# Tuning a nanobody against a Bacteroidota DUF4468 protein

The target is a DUF4468 domain-containing protein from Bacteroidota, and the sequence used here may be just one domain of it. The binding site joins a loop and helix start near its N terminus with its last helix and C-terminal tail.

Target sequence: MKKFFYVVLFSFFVSQLHAQTPTLTKGETISYLDKKIKESIGHNWTNNNGTIGKISSASVIQTEKGIKIEFRIDYQRTISYEFNPKLISSVTEYTNGTSSPVNEIRLSLNGNVCIHYNNGQTNSVSYGNLPYLKADADNFQKISKAFNHLKALLAAEDDPFGQ

Starting nanobody, 115 residues: EVQLVESGGGLVQAGESLRLSCAASGSISSFIVMGWYRQPPGKQREGVAAIIGDDKEYYAESVKGRFAISKANAKNTVYLQMNSLRPEDTAVYYCKVSQEFSSYWGQGTQVTVSS

Co-folded model of the target and the binder:
């Protein structure tokens, strides 16, 4: 009884810490972003250029370069962005009208450092884009905070004794 | 505002060990980088060891295999275990913690290693 109660209290305490402070590891931050991007599966990805298509799968994974954000569109096309998050210069949003369930985040990067794959074509670009659900009013701030946190972690890994 | 207090410095002979502690006001689990720096007499301050993201440890080449960084989140404390000390390890040792947009330094603790 005492051990079980202690374990329950410890688990609750750890939950409260994660909710109140930016203490996520790199892996936990990537997993959080992976979870958030998967929430858009089943929706049409729409931005100021029109509708890209229906998101049929989504993932964020760690790679040697940094991270890879990957989407499958209409069960056929693949779109991905692979870059080092330390090179993010800004995180901004495009808000769709009330009929769309998603908005879009644009990650601006310092230089053409993103490997952008779009259905057989590979380019170097200075941005990354991803959709997010509008229904959670805090999603832009939460996702933006996660990207800024990941930026800081990867910058520190490159120069552990800087800043 | 975060305050950091180092302790555990002192005078030791070459080959001996010391353990430095850095107690923080507030939770250390909120910091991205926690680290130790040192300033040898007449030299620039240099990095010694760091923990990044609760996960990865980094060391200066001159201390690898001899020094070990660790932390105890429940005690809000970062440690530096210094083994096989050498006279060139003589320095004021500083604790530093960093968040996304800010960092904080301790006042330092003197370590002196005699031959």

Numbering runs sequentially along each chain, without an antibody scheme. All structures and binding effects here are computed, not measured. Every change is made in the binder, and each mutant is compared with the parent sequence, meaning the best design so far.

## Y to D at position 58

The binder's Y58, in CDR2, rests against the target's P160. I'd call changing it to D a predicted loser for binding. The mutant has no reliable modelled pose. Aromatic rings stack well on proline, and a small charged group probably makes a poor substitute.

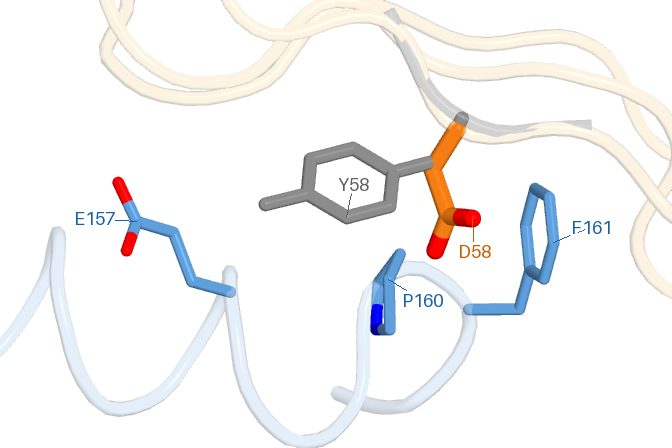
Y to D at position 58, overlaid on the parent's pose, with the old side chain gray, the new one orange and target E157, P160 and F161 blue. The close-ups each come from a single predicted structure, whose polar contacts are dashed; the text goes by what most predictions agree on, which may be fewer bonds.

## S to K at position 98

S98, in CDR3, has no consistent target contact. Relative to the parent sequence, K strengthens the predicted association and is carried forward. It hydrogen bonds to the backbone of Q163, the target's last residue, probably because lysine reaches where serine cannot.

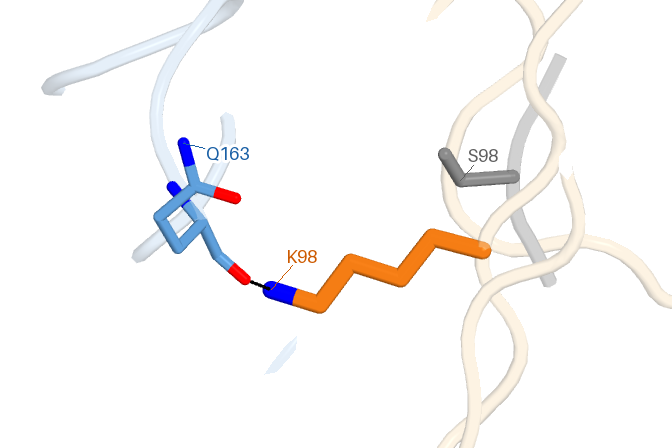
S to K at position 98, with target Q163.

## S to M at position 29, Y to H at 58, K to E at 96

S29 grazes the target's L24, Y58 lies on P160, and K96 brushes G162 and Q163. These changes likely make the binder neither tighter nor looser, so the parent stays.

H58 meets the target's P160 and F161, and the binder's F31 and D55 gain contacts with T23 and T25. However, E96 holds nothing steadily and K98 loses its hydrogen bond. Gains and losses may cancel.

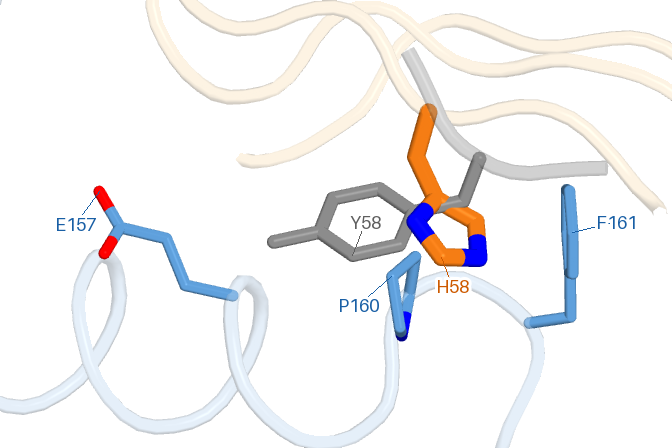
Y to H at position 58, with target E157, P160 and F161.

## S to N at position 29, Y to F at 58

Again S29 starts at the fringe of the target's L24, and Y58 on P160. This mutant's predicted affinity increases, making it the new parent.

F58 keeps a ring on the target's P160 and adds E157. N29 only skims T21, while the binder's F31 backbone gains a hydrogen bond to T23. Either change could be responsible.

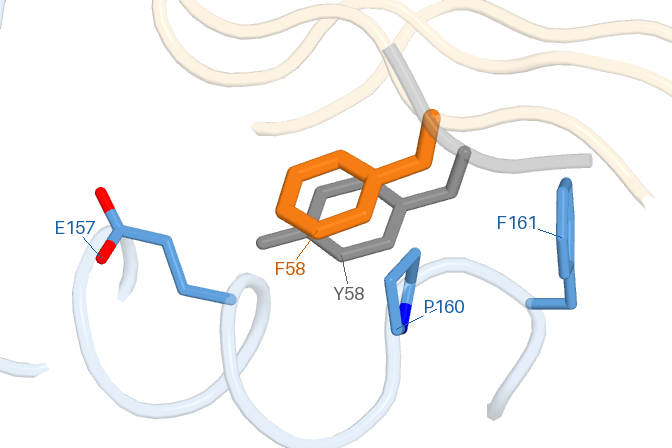
Y to F at position 58, with target E157, P160 and F161.

## M to V at position 34, G to V at 53

M34 makes no lasting target contact, and G53 sits loosely by the target's T23, L24, T25 and L153. The predicted effect of the two valines is favorable, and both are kept.

V53 nestles against T23 and T25, plausibly filling space that glycine left empty, though V34 may help indirectly. The binder's D54 now meets T25 and hydrogen bonds to the K26 backbone, while F31 loses its bond to T23.

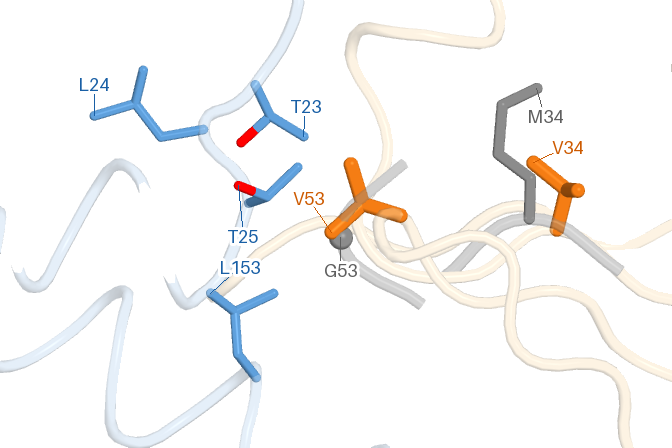
G to V at position 53 and M to V at 34, with target T23, L24, T25 and L153.

## F to L at position 58

F58 covers the target's P160. I'd call L a loser for predicted binding, and it is dropped. Leucine still reaches P160, but the binder's D54 loses its hydrogen bond to K26. A flat ring seems to suit this proline better than a branched chain.

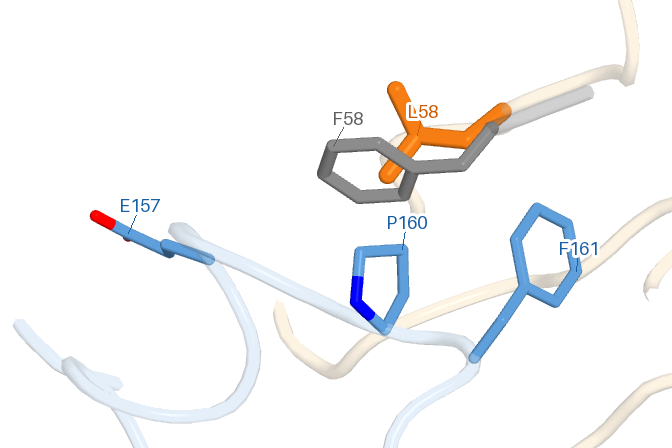
F to L at position 58, with target E157, P160 and F161.

## S to T at position 27, I to L at 52

S27 brushes the target's Q20, and I52 leans on A156 and E157. The pair leaves the predicted association essentially unaltered and is not kept. L52 makes the same contacts as isoleucine. T27 gains a hydrogen bond to the Q20 backbone, perhaps offsetting the one D54 loses to K26.

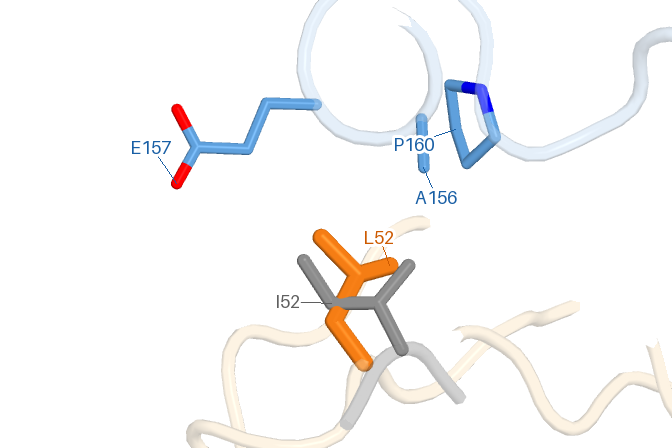
I to L at position 52, with target A156, E157 and P160.

## I to W at position 32, D to N at 54, F to V at 58

I32 sits against the target's H149 and L153, D54 engages T25 and K26, and F58 covers P160. These changes likely make a far looser binder, so the parent stands.

No dependable pose emerges. Tryptophan may crowd the helix and valine removes the ring at 58, but the blame cannot be divided.

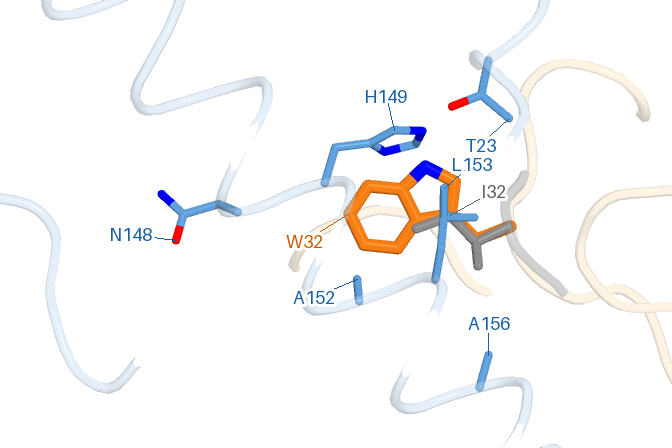
I to W at position 32, overlaid on the parent's pose, with target T23, N148, H149, A152, L153 and A156.

## I to T at position 52

I52 contacts the target's A156 and E157. With T, predicted affinity increases, and this mutant becomes the parent.

T52 itself only grazes E157, but the binder's D54 now lies against K26 and its K56 against E157. A smaller, more polar residue may let these neighbors settle against oppositely charged partners.

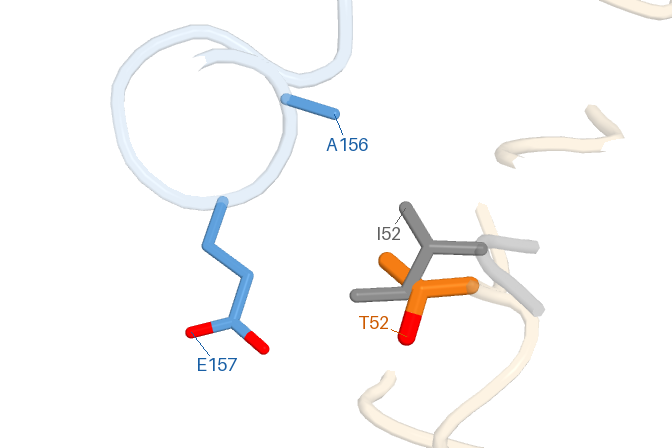
I to T at position 52, with target A156 and E157.

## G to I at position 26, Y to N at 59

The binder's G26 skims the target's Q20, and Y59 skims F161. The predicted effect on binding is neutral, and neither change is kept. Both new residues lack steady contacts, suggesting these positions are peripheral.

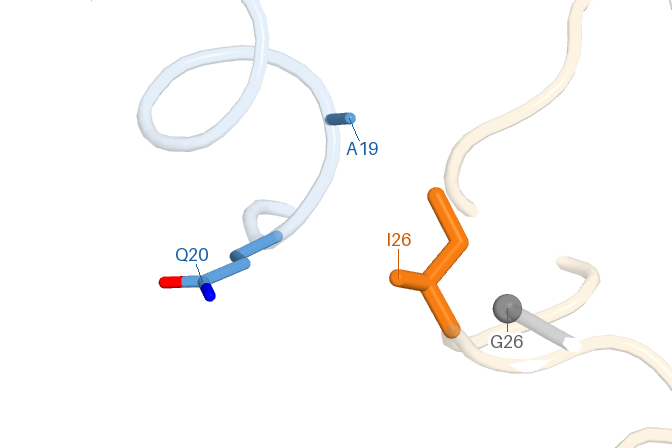
G to I at position 26, with target A19 and Q20.

## F to I at position 31, V to Y at 53

F31 lightly touches the target's T23, and V53 fits against T23 and T25. I'd call this pair a heavy loser for predicted binding, and it is discarded.

Y53 also reaches L153 and the I31 backbone bonds to T23, but the pose shifts. The binder's N29 loses its backbone bond with T23, and D54 its hold on T25 and the K26 backbone. Tyrosine may be too bulky, though it is not tested alone.

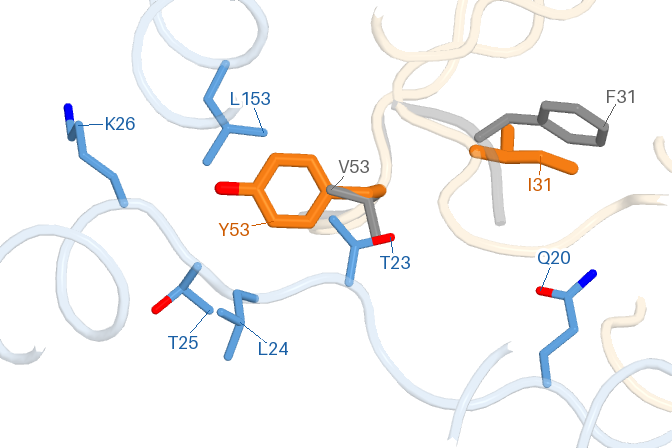
V to Y at position 53 and F to I at 31, with the parent overlaid on the new pose and target Q20, T23, L24, T25, K26 and L153 drawn.

## V to F at position 33, Y to K at 59

V33 just reaches the target's A156 and P160, as Y59 does F161. Relative to the parent, the mutant greatly weakens the predicted association and is set aside.

The binder adopts a different pose, with F33 against the target's D158 and P160. The ring may not fit the original arrangement, although K59 could share the blame.

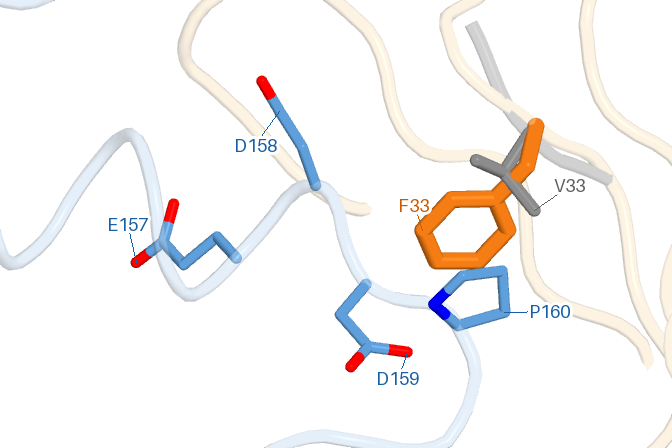
V to F at position 33, with the parent overlaid on the new pose and target E157, D158, D159 and P160 drawn.

## Q to G at position 99

Q99, in CDR3, has no regular partner on the target. G likely makes the binder neither tighter nor looser, so Q stays. Glycine finds no partner either, and the side chain appears dispensable.

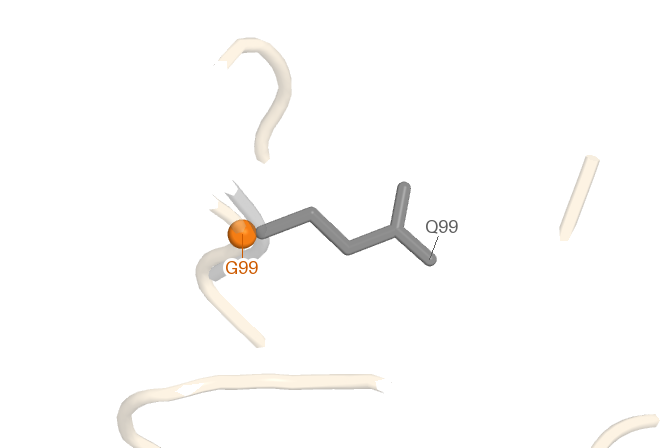
Q to G at position 99, with no target residue near enough to draw.

## F to Y at position 31, D to Q at 54

F31 grazes the target's T23. D54 lies against T25 and K26 and bonds to the K26 backbone, though near the like-charged E157. The mutant's predicted affinity decreases, and the parent remains.

Y31 still only grazes T23. Q54 trades aspartate's contacts for a hydrogen bond to E157, and the binder's K56 loses its salt bridge to that residue. These losses may outweigh new bonds from the binder's S30 and K98 to the target backbone.

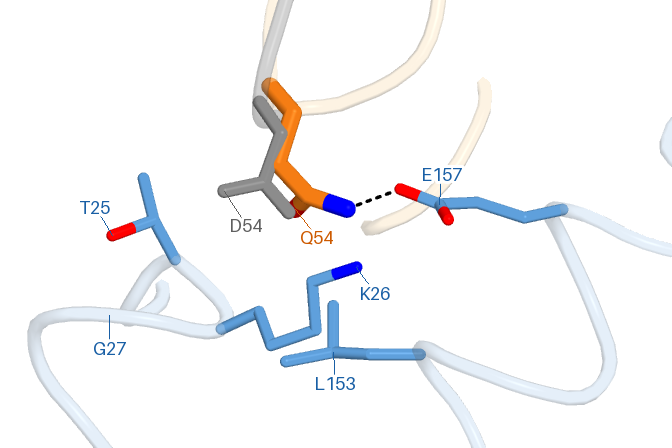
D to Q at position 54, with target T25, K26, G27, L153 and E157.

## S to T at position 102

S102, in CDR3, makes no persistent target contact. The predicted effect of T is neutral, and it is not adopted. Its extra methyl group apparently has nothing on the target to meet.

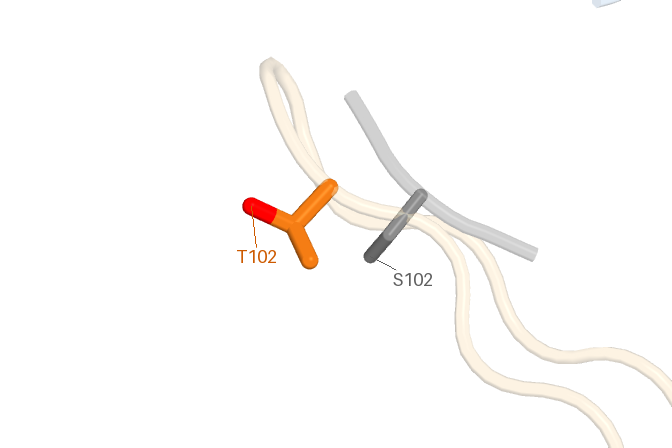
S to T at position 102, with no target residue near enough to draw.

## D to H at position 54

D54 holds the target's T25 and K26. I'd call H a major loser for predicted binding, so D stays.

H54 keeps those contacts, including the hydrogen bond, while the binder's V53 slips off T25 and K56 off E157. With other contacts gained, this does not fully explain the drop. Aspartate's small size and negative charge may suit the start of the target's helix, beside K26.

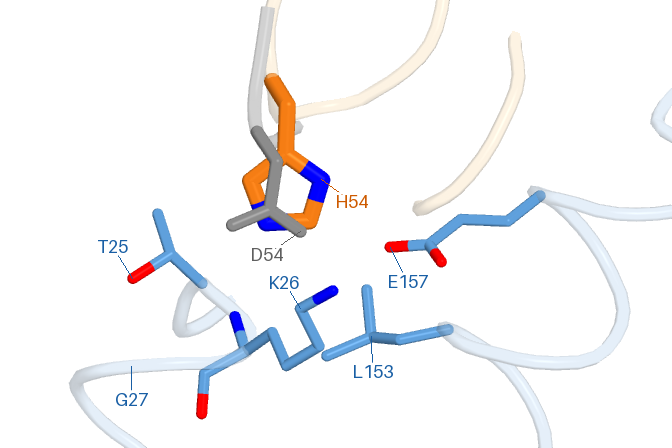
D to H at position 54, with target T25, K26, G27, L153 and E157.

## N to S at position 29, V to I at 33, E to D at 100

N29 meets the target's P22 and pairs backbones with T23, V33 brushes A156 and P160, and E100 hydrogen bonds to H149 while touching A152. Together the changes strengthen the predicted association, giving a new parent.

S29 keeps the backbone bond, and D100 preserves glutamate's contacts. I33 now sits firmly against A156 and P160, a plausible source of the gain, though no mutant isolates it.

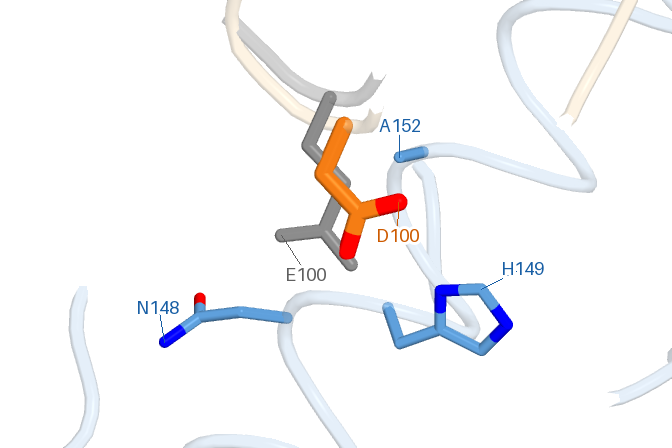
E to D at position 100, with target N148, H149 and A152.

## F to Y at position 58

F58 contacts the target's E157 and P160. Y likely makes the binder neither tighter nor looser, so F remains. Y58 keeps only P160, suggesting that the ring matters more than the hydroxyl.

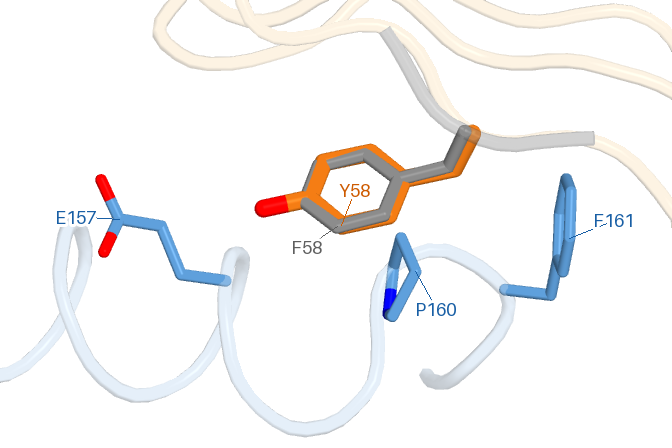
F to Y at position 58, with target E157, P160 and F161.

## What this target wants

The best design combines I33, V34, T52, V53, F58, K98 and D100, with position 29 back at its original S. It is predicted to bind far better than the start, with a confidently modelled interface.

Final sequence: EVQLVESGGGLVQAGESLRLSCAASGSISSFIIVGWYRQPPGKQREGVAAITVDDKEFYAESVKGRFAISKANAKNTVYLQMNSLRPEDTAVYYCKVKQDFSSYWGQGTQVTVSS

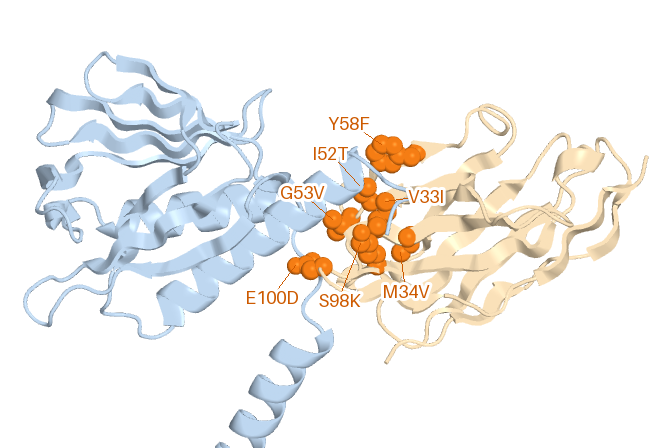
The final complex, with the target pale blue, the binder pale orange and side chains that differ from the start as orange spheres.

At the target's tail, the predictions favor F or Y at binder position 58 against P160, and K at 98 reaching the Q163 backbone. The binder's Y37 and A50 meet F161, and its K96 bonds to the G162 backbone.

Along the target's last helix, the favored design places medium-sized hydrophobic residues at 32 and 33 against A152, L153 and A156, and an acid at 100 beside H149. It has a small T at 52, and K56 pairs with the target's E157.

Near the target's N terminus, the models favor a compact V at 53 against T23 and T25, D at 54 bonding to the K26 backbone, and a backbone bond from position 29 to T23.

The predictions argue against losing the ring at 58 or replacing D54. Large aromatics at 32, 33 and 53 also look risky, although each was tried only alongside other changes.